The target is a bacterial protein of the DUF1491 family, and the binder is a nanobody. Residues are numbered sequentially along each chain, without an antibody numbering scheme. All structures and binding outcomes here are computed, and none has been measured.

Target sequence: MDDRLPAHVWIEAEISKCQAKGLSVYYINKGSLTGGTLLLKINGLGNGFRILTQIRDLDGNLSWMDALGEGDLEEREIDRYISRSIERDPDIWAIEIEDKTLKNPFEENKGDEYE

Starting nanobody: EVQLLESGGGLVQAGDSLRLSCAASGRTSYVAATGWFRQAPGKEREFVAAIIRASDITYYADSVKGRFTISRDNAKNTVYLQMNSLKPEDTAIYYCAAMDTVNFDFIRRPDTYDYWGQGTQVTVSS

Predicted starting complex, target first:
Amino acid sequence: MDDRLPAHVWIEAEISKCQAKGLSVYYINKGSLTGGTLLLKINGLGNGFRILTQIRDLDGNLSWMDALGEGDLEEREIDRYISRSIERDPDIWAIEIEDKTLKNPFEENKGDEYE
Amino acid sequence: EVQLLESGGGLVQAGDSLRLSCAASGRTSYVAATGWFRQAPGKEREFVAAIIRASDITYYADSVKGRFTISRDNAKNTVYLQMNSLKPEDTAIYYCAAMDTVNFDFIRRPDTYDYWGQGTQVTVSS
């Protein structure tokens, strides 16, 4: 999806897909209208938290990475990471998604290929 | 608050190897990336190498590629810089630094690192 679409357009499309699945999604920061990377906070609703950032591989393909690694992350650690990231680069987008499964709903099953 | 402590510096001859260590303590879960910088007398602090904690993605300055290797020991909260084929030009104070957020465009910039060690001297004689 879509080197031609501005960031705000493709992000809204992905949010709409999440909402159609019944997931609650909240903006934490709205970044550059045309660009910027996306941080995803996944709130597991008691099942833990994840913080995901976009990366590019050597071939230029976009994928997702747990920004602070796997393990027992507390919400305050993730919220601090997001706040610090926005402070350094206000063009980033940050979104919270509530999902007990801790899956990344912006990923079409292709993210597992890069792990 | 994260504290960083470098060790492993010293005086060696050209061609020798050294291994620097950077031990992190305190709130080590805040460390998203760790880097090594160096400063020779009369020069500006320059980037040497960095590693991303979550993915072990590594970065190197062109001047050290192929000779230096950065690595991490998760159990010890320690990052290493293995320095092989040392040259007199590598003489400097080596600093460990850590940042609490990663933007890949910023990894080489010293002003984006939040925590710094006190440095360890490496001297390479001819």

The site includes a helical stretch of the target, where R80, R84 and R88 present positive charge alongside Y81 and S85. Nearby strands and a loop offer the greasier I55, M65 and L68. The starting nanobody meets the helix mainly with CDR3, whose D100 and D114 form salt bridges to the arginines, while CDR2 sits by the target's M65 and L68. Each trial makes swaps in the nanobody and is compared with the working design, the best so far.

After S55A/N103K, the predicted affinity for the target is lower. Binder S55, in CDR2, only grazes the target's M65, and N103, in CDR3, has no consistent partner. Lysine brings positive charge toward an arginine-rich site, which may be unwelcome, but the variant cannot be placed reliably enough to check.

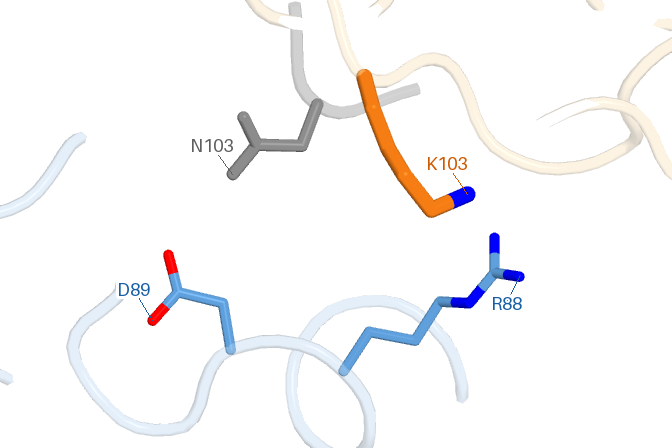
N103K beside target R88 and D89, with the old side chain in gray, the new one in orange and target residues in blue. Each close-up shows one of several predicted models, with close polar atoms joined by dashes; the description keeps to bonds found in a majority of the models.

If Y30S/S55D is made, binding is expected to be far poorer. The binder's Y30, in CDR1, rests against target R80, and serine is too small to replace that ring. Aspartate also puts a charge near the target's nonpolar M65. Either could hurt, though the new contacts are uncertain.

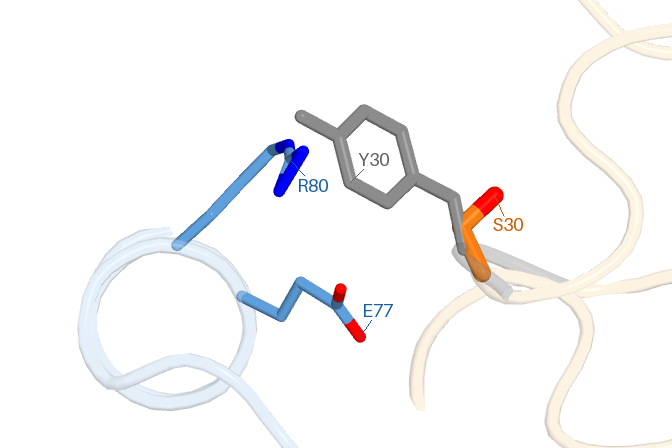
Y30S with target E77 and R80.

The predicted verdict on M99D/N103D is much weaker binding. Neither CDR3 residue holds a steady contact beforehand, and no dependable pose emerges afterward, so contacts do not explain the loss. Simply adding acids near a positive surface is apparently not enough.

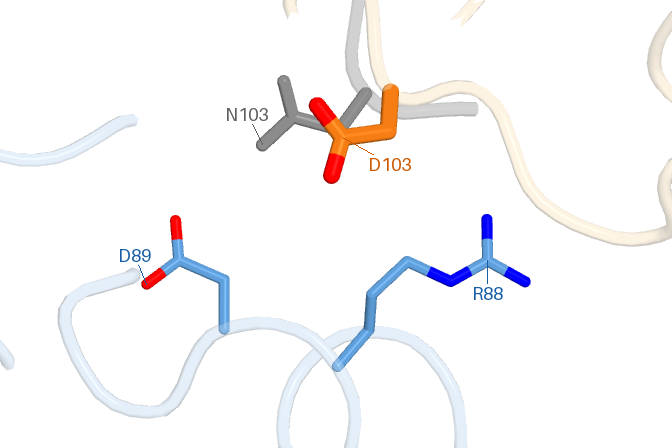
N103D with target R88 and D89.

After M99E/N103Y, modelled affinity drops. The same two positions now take a longer acid and an aromatic ring, and again the binder's placement is unresolved. A residue with no steady target contact may still matter, perhaps by shaping its loop.

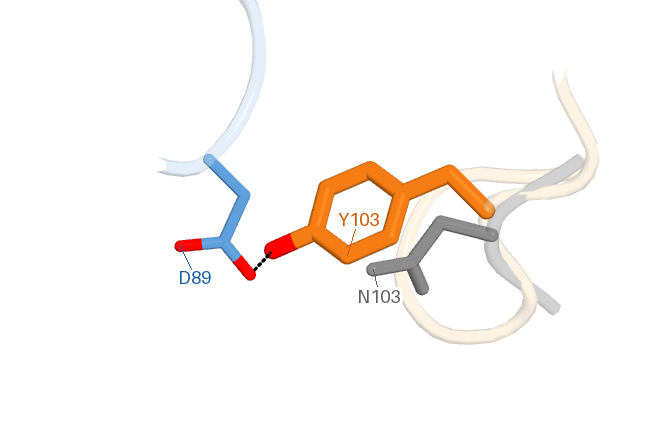
N103Y with target D89.

With T101W/Y115Q, binding is expected to be poorer. In CDR3, T101 nestles against target Y81, R84 and S85 and hydrogen-bonds to R88, while Y115 hydrogen-bonds to target R80. Tryptophan may be too bulky for that niche, and glutamine may miss the tyrosine's bond. With no trustworthy pose, both remain guesses.

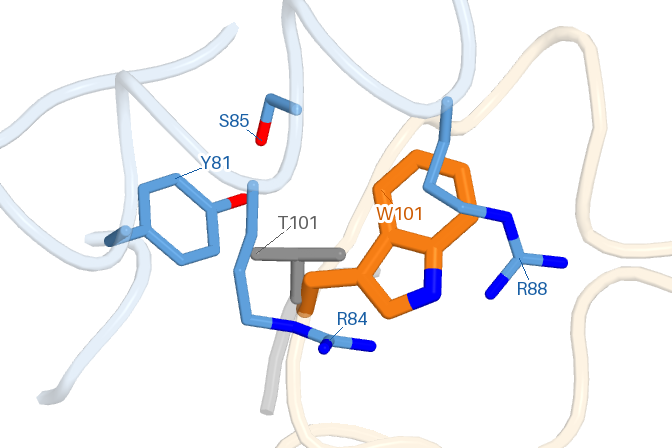
T101W among target Y81, R84, S85 and R88.

For A54V/T101V, the computed verdict is improved binding. In CDR2, A54 only skims the target loop from D66 to G69, whereas the larger valine packs against L68 and G69. V101 keeps threonine's branched shape and its packing on target Y81 and R84, but loses the S85 contact and the hydrogen bonds to R88.

In CDR1, S29 loses its hydrogen bond to target E77, and R27 no longer sits near the like-charged target R76. Better nonpolar fit and less repulsion plausibly outweigh the lost bonds, although neither swap can be credited alone. Both enter the working design.

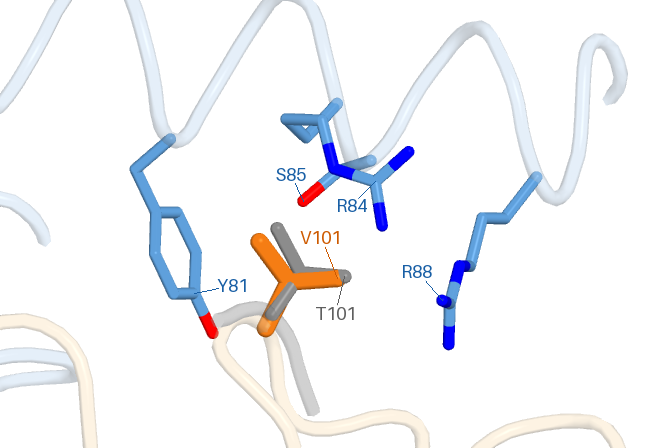
T101V with target Y81, R84, S85 and R88.

After S55T/F104I, predicted affinity falls. Threonine makes firmer contact with the target's M65 than serine does, and binder V102 now reaches M65 too. However, F104 in CDR3 spans target T53, I55 and M65, while isoleucine holds only I55. In this setting, the narrower coverage may cost more than the gains repay.

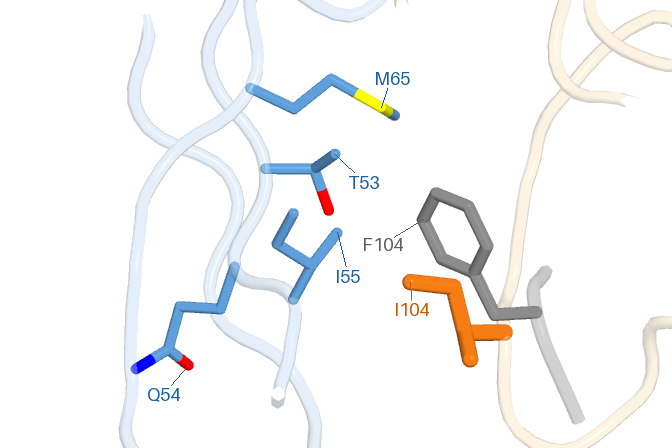
F104I with target T53, Q54, I55 and M65.

If V54D/F104L is made, the expectation is weaker binding. Aspartate puts a charge where binder V54 lies against target L68 and G69, and leucine replaces the ring covering the target's strands. A charge seems ill suited to that loop contact, but the pose is uncertain and the two effects cannot be separated.

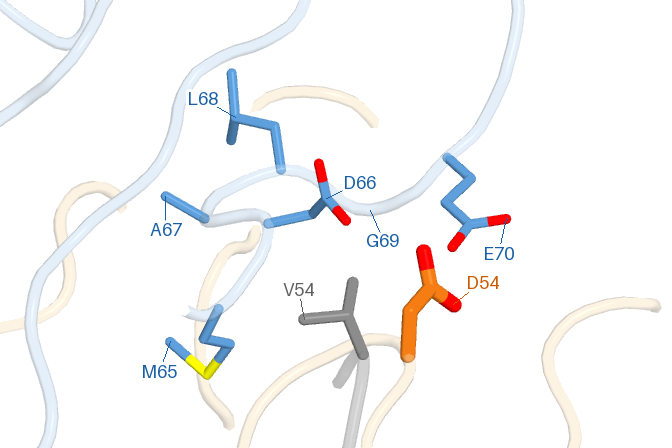
V54D beside the target stretch from M65 to E70.

The modelled verdict on D100M/F104W is a large loss of binding. Binder D100 bridges target R80 and R84, which neutral methionine cannot do, and tryptophan asks for more room by the target's I55. No convincing pose is found, but losing the charge pairing is a likely contributor.

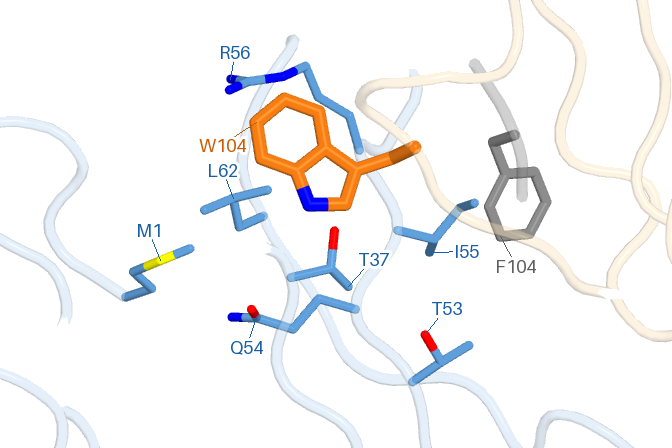
F104W with target M1, T37, T53, Q54, I55, R56 and L62.

After D100E/F104V, computed affinity is lower. Glutamate preserves the salt bridges to target R80 and R84. Valine keeps the target's I55 but gives up T53 and M65, even as binder V102 picks up M65. The reduced packing at position 104 is the more visible suspect.

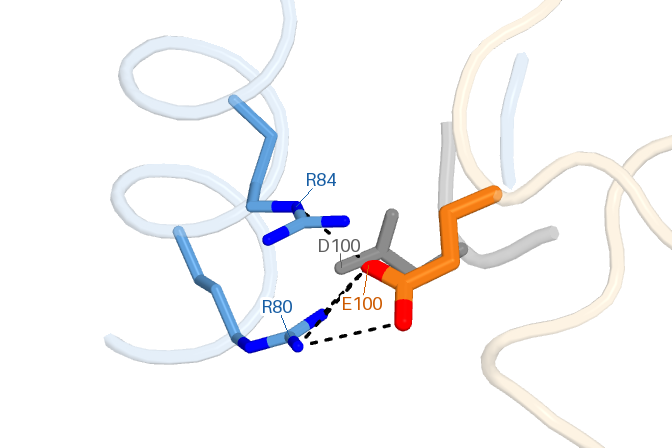
D100E with target R80 and R84.

With Y30F/S55N, binding is predicted to be poorer. Phenylalanine still lies on target R80, and asparagine, like serine, only brushes target M65. The clearest change is indirect, as binder I52 stops packing on M65. That loss may matter, as may the missing tyrosine hydroxyl.

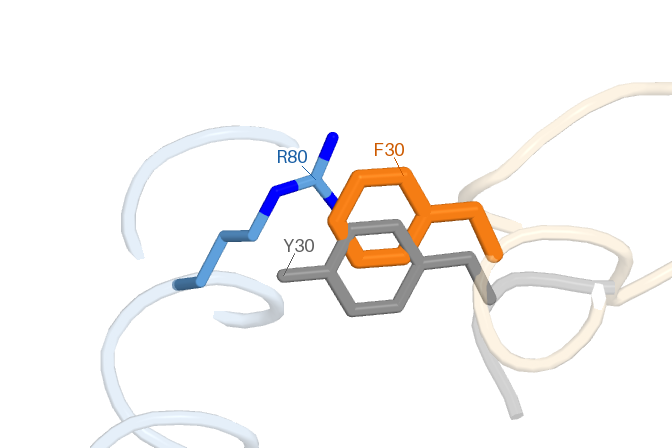
Y30F with target R80.

For D100N/F104I, the predicted verdict is far weaker binding. Asparagine is about the size of aspartate but has no charge to offer target R80 and R84, and isoleucine again replaces the ring over the strands. The pose is unresolved. Still, this loss is larger than with S55T/F104I, which suggests that the acid at binder position 100 matters.

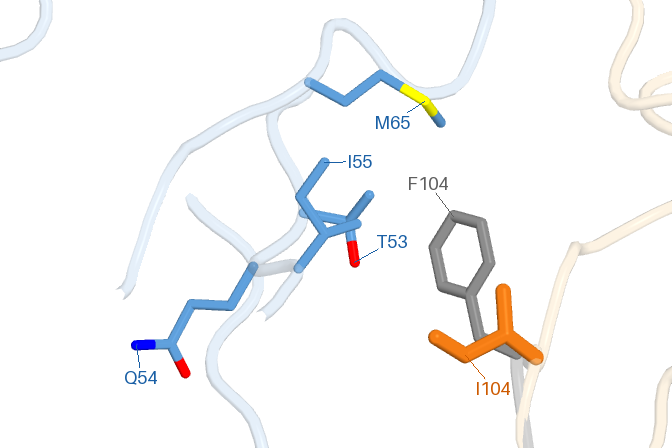
F104I, overlaid on the working design's pose, with target T53, Q54, I55 and M65.

After S55A/I57T, predicted affinity is far lower. Both CDR2 residues touch the target only lightly, S55 at M65 and I57 at I55 and M65. Threonine offers those greasy residues a smaller, more polar neighbor, but such faint contacts hardly explain so large a drop, and the variant has no reliable placement.

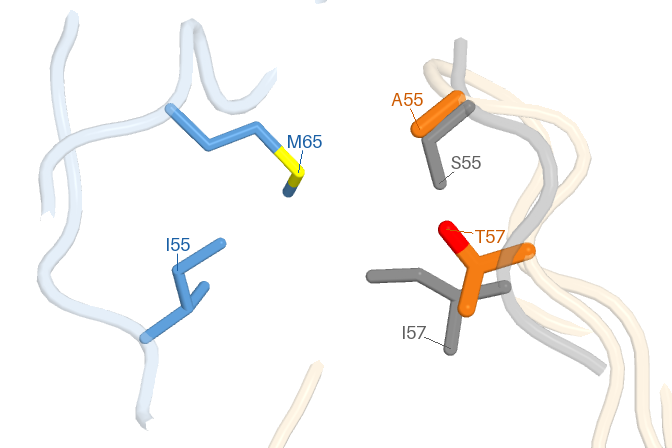
S55A/I57T with target I55 and M65.

If I52V/S55G is made, binding is expected to weaken. Both swaps trim CDR2 where it faces target M65. Valine only grazes the methionine that I52 packs against, and glycine makes no steady contact. Binder I57 now packs on M65, apparently without making up the difference.

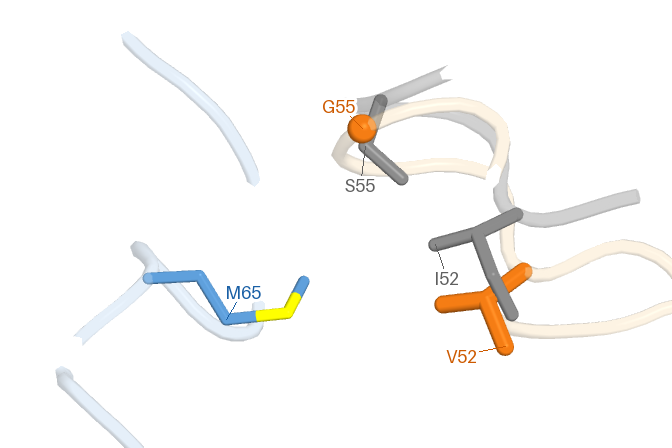
I52V/S55G with target M65.

The computed verdict on M99T/T112G is stronger binding. Where M99 has no steady partner, threonine hydrogen-bonds to target R88. Farther along CDR3, position 112 bonds to the same arginine through its backbone, so glycine keeps that contact. The new bond is a plausible source of the gain, though glycine's flexibility could also help. Both swaps join the working design.

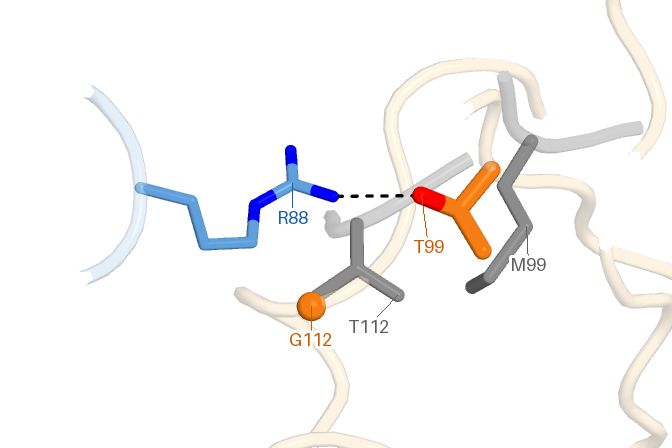
M99T/T112G with target R88.

After D100E/F104I, predicted affinity is higher. E100 retains the salt bridges to target R80 and R84, though not aspartate's packing on R84. In the current working design, F104 lies on target T53, Q54 and I55, and isoleucine instead packs on T37 and I55. Both swaps are carried forward.

Each has appeared in losing pairs, with other partners and before M99T/T112G. The reshaped CDR3 may now let isoleucine reach target T37, a contact absent with S55T/F104I. A swap's value seems to depend on its surroundings.

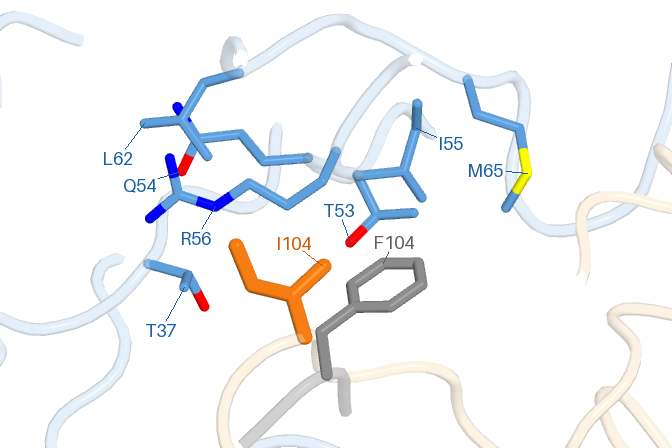
F104I with target T37, T53, Q54, I55, R56, L62 and M65.

With Y30F/G112E, binding is expected to be far poorer. F30 stays on target R80, and E112 keeps the backbone bond to target R88 while adding packing, but no salt bridge. Across the interface, binder I57 loses target I55, V102 loses M65 and I104 loses T37. The binder may have shifted away from its nonpolar contacts, though which swap is responsible is unclear.

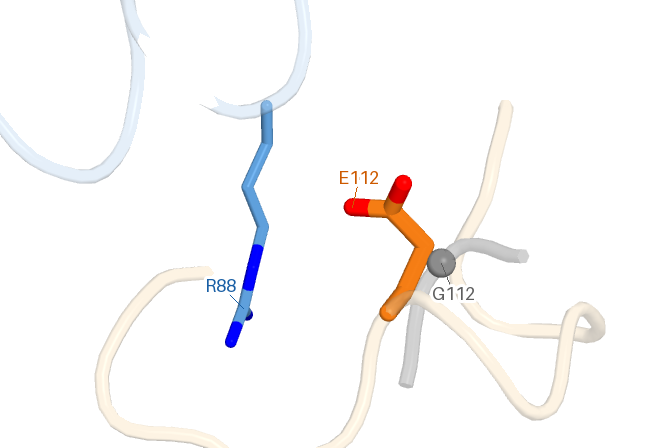
G112E with target R88.

The best design overall carries A54V/M99T/D100E/T101V/F104I/T112G. It is predicted to bind far better than the starting nanobody, with moderate confidence in the modelled interface.

Final nanobody: EVQLLESGGGLVQAGDSLRLSCAASGRTSYVAATGWFRQAPGKEREFVAAIIRVSDITYYADSVKGRFTISRDNAKNTVYLQMNSLKPEDTAIYYCAATEVVNIDFIRRPDGYDYWGQGTQVTVSS

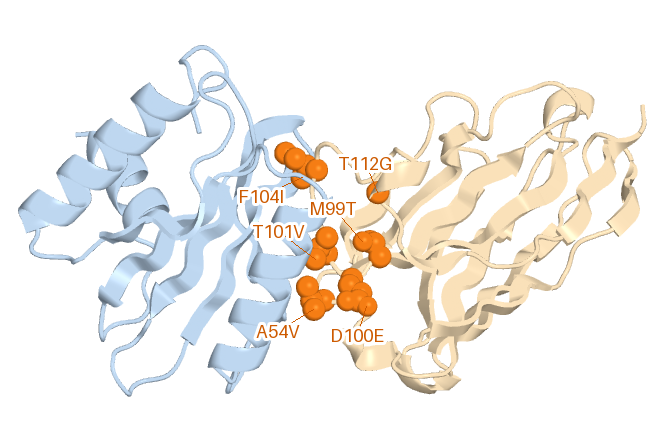
The final complex, with the target in pale blue, the binder in pale orange and side chains that differ from the start as orange spheres.

On the target's helix, the predictions favor well-placed partners for the arginines. An acid at binder position 100 pairs with target R80 and R84, and Y30 lies against R80. Target R88 takes a salt bridge from binder D114 and hydrogen bonds from T99 and the backbones of D111 and G112. A compact valine at binder position 101 fits among target Y81, R84, S85 and R88.

On the strands and loop, they favor moderately sized nonpolar side chains. Binder I52, V54 and V102 surround target M65 with help from S55, and V54 also covers target L68 and G69. Binder I57 and I104 share the target's I55, with I104 reaching T37 as well.

The predictions disfavor neutralizing binder position 100, placing tryptophan at 101 or 104, trimming the CDR2 side chains around target M65, and adding acids at 54, 55, 99, 103 or 112. They also favor keeping binder Y30, S55 and N103, the last of which ends up hydrogen-bonded to target D89. Because every swap comes with a partner, these preferences are inferences from pairs, best rechecked whenever the surrounding loop changes.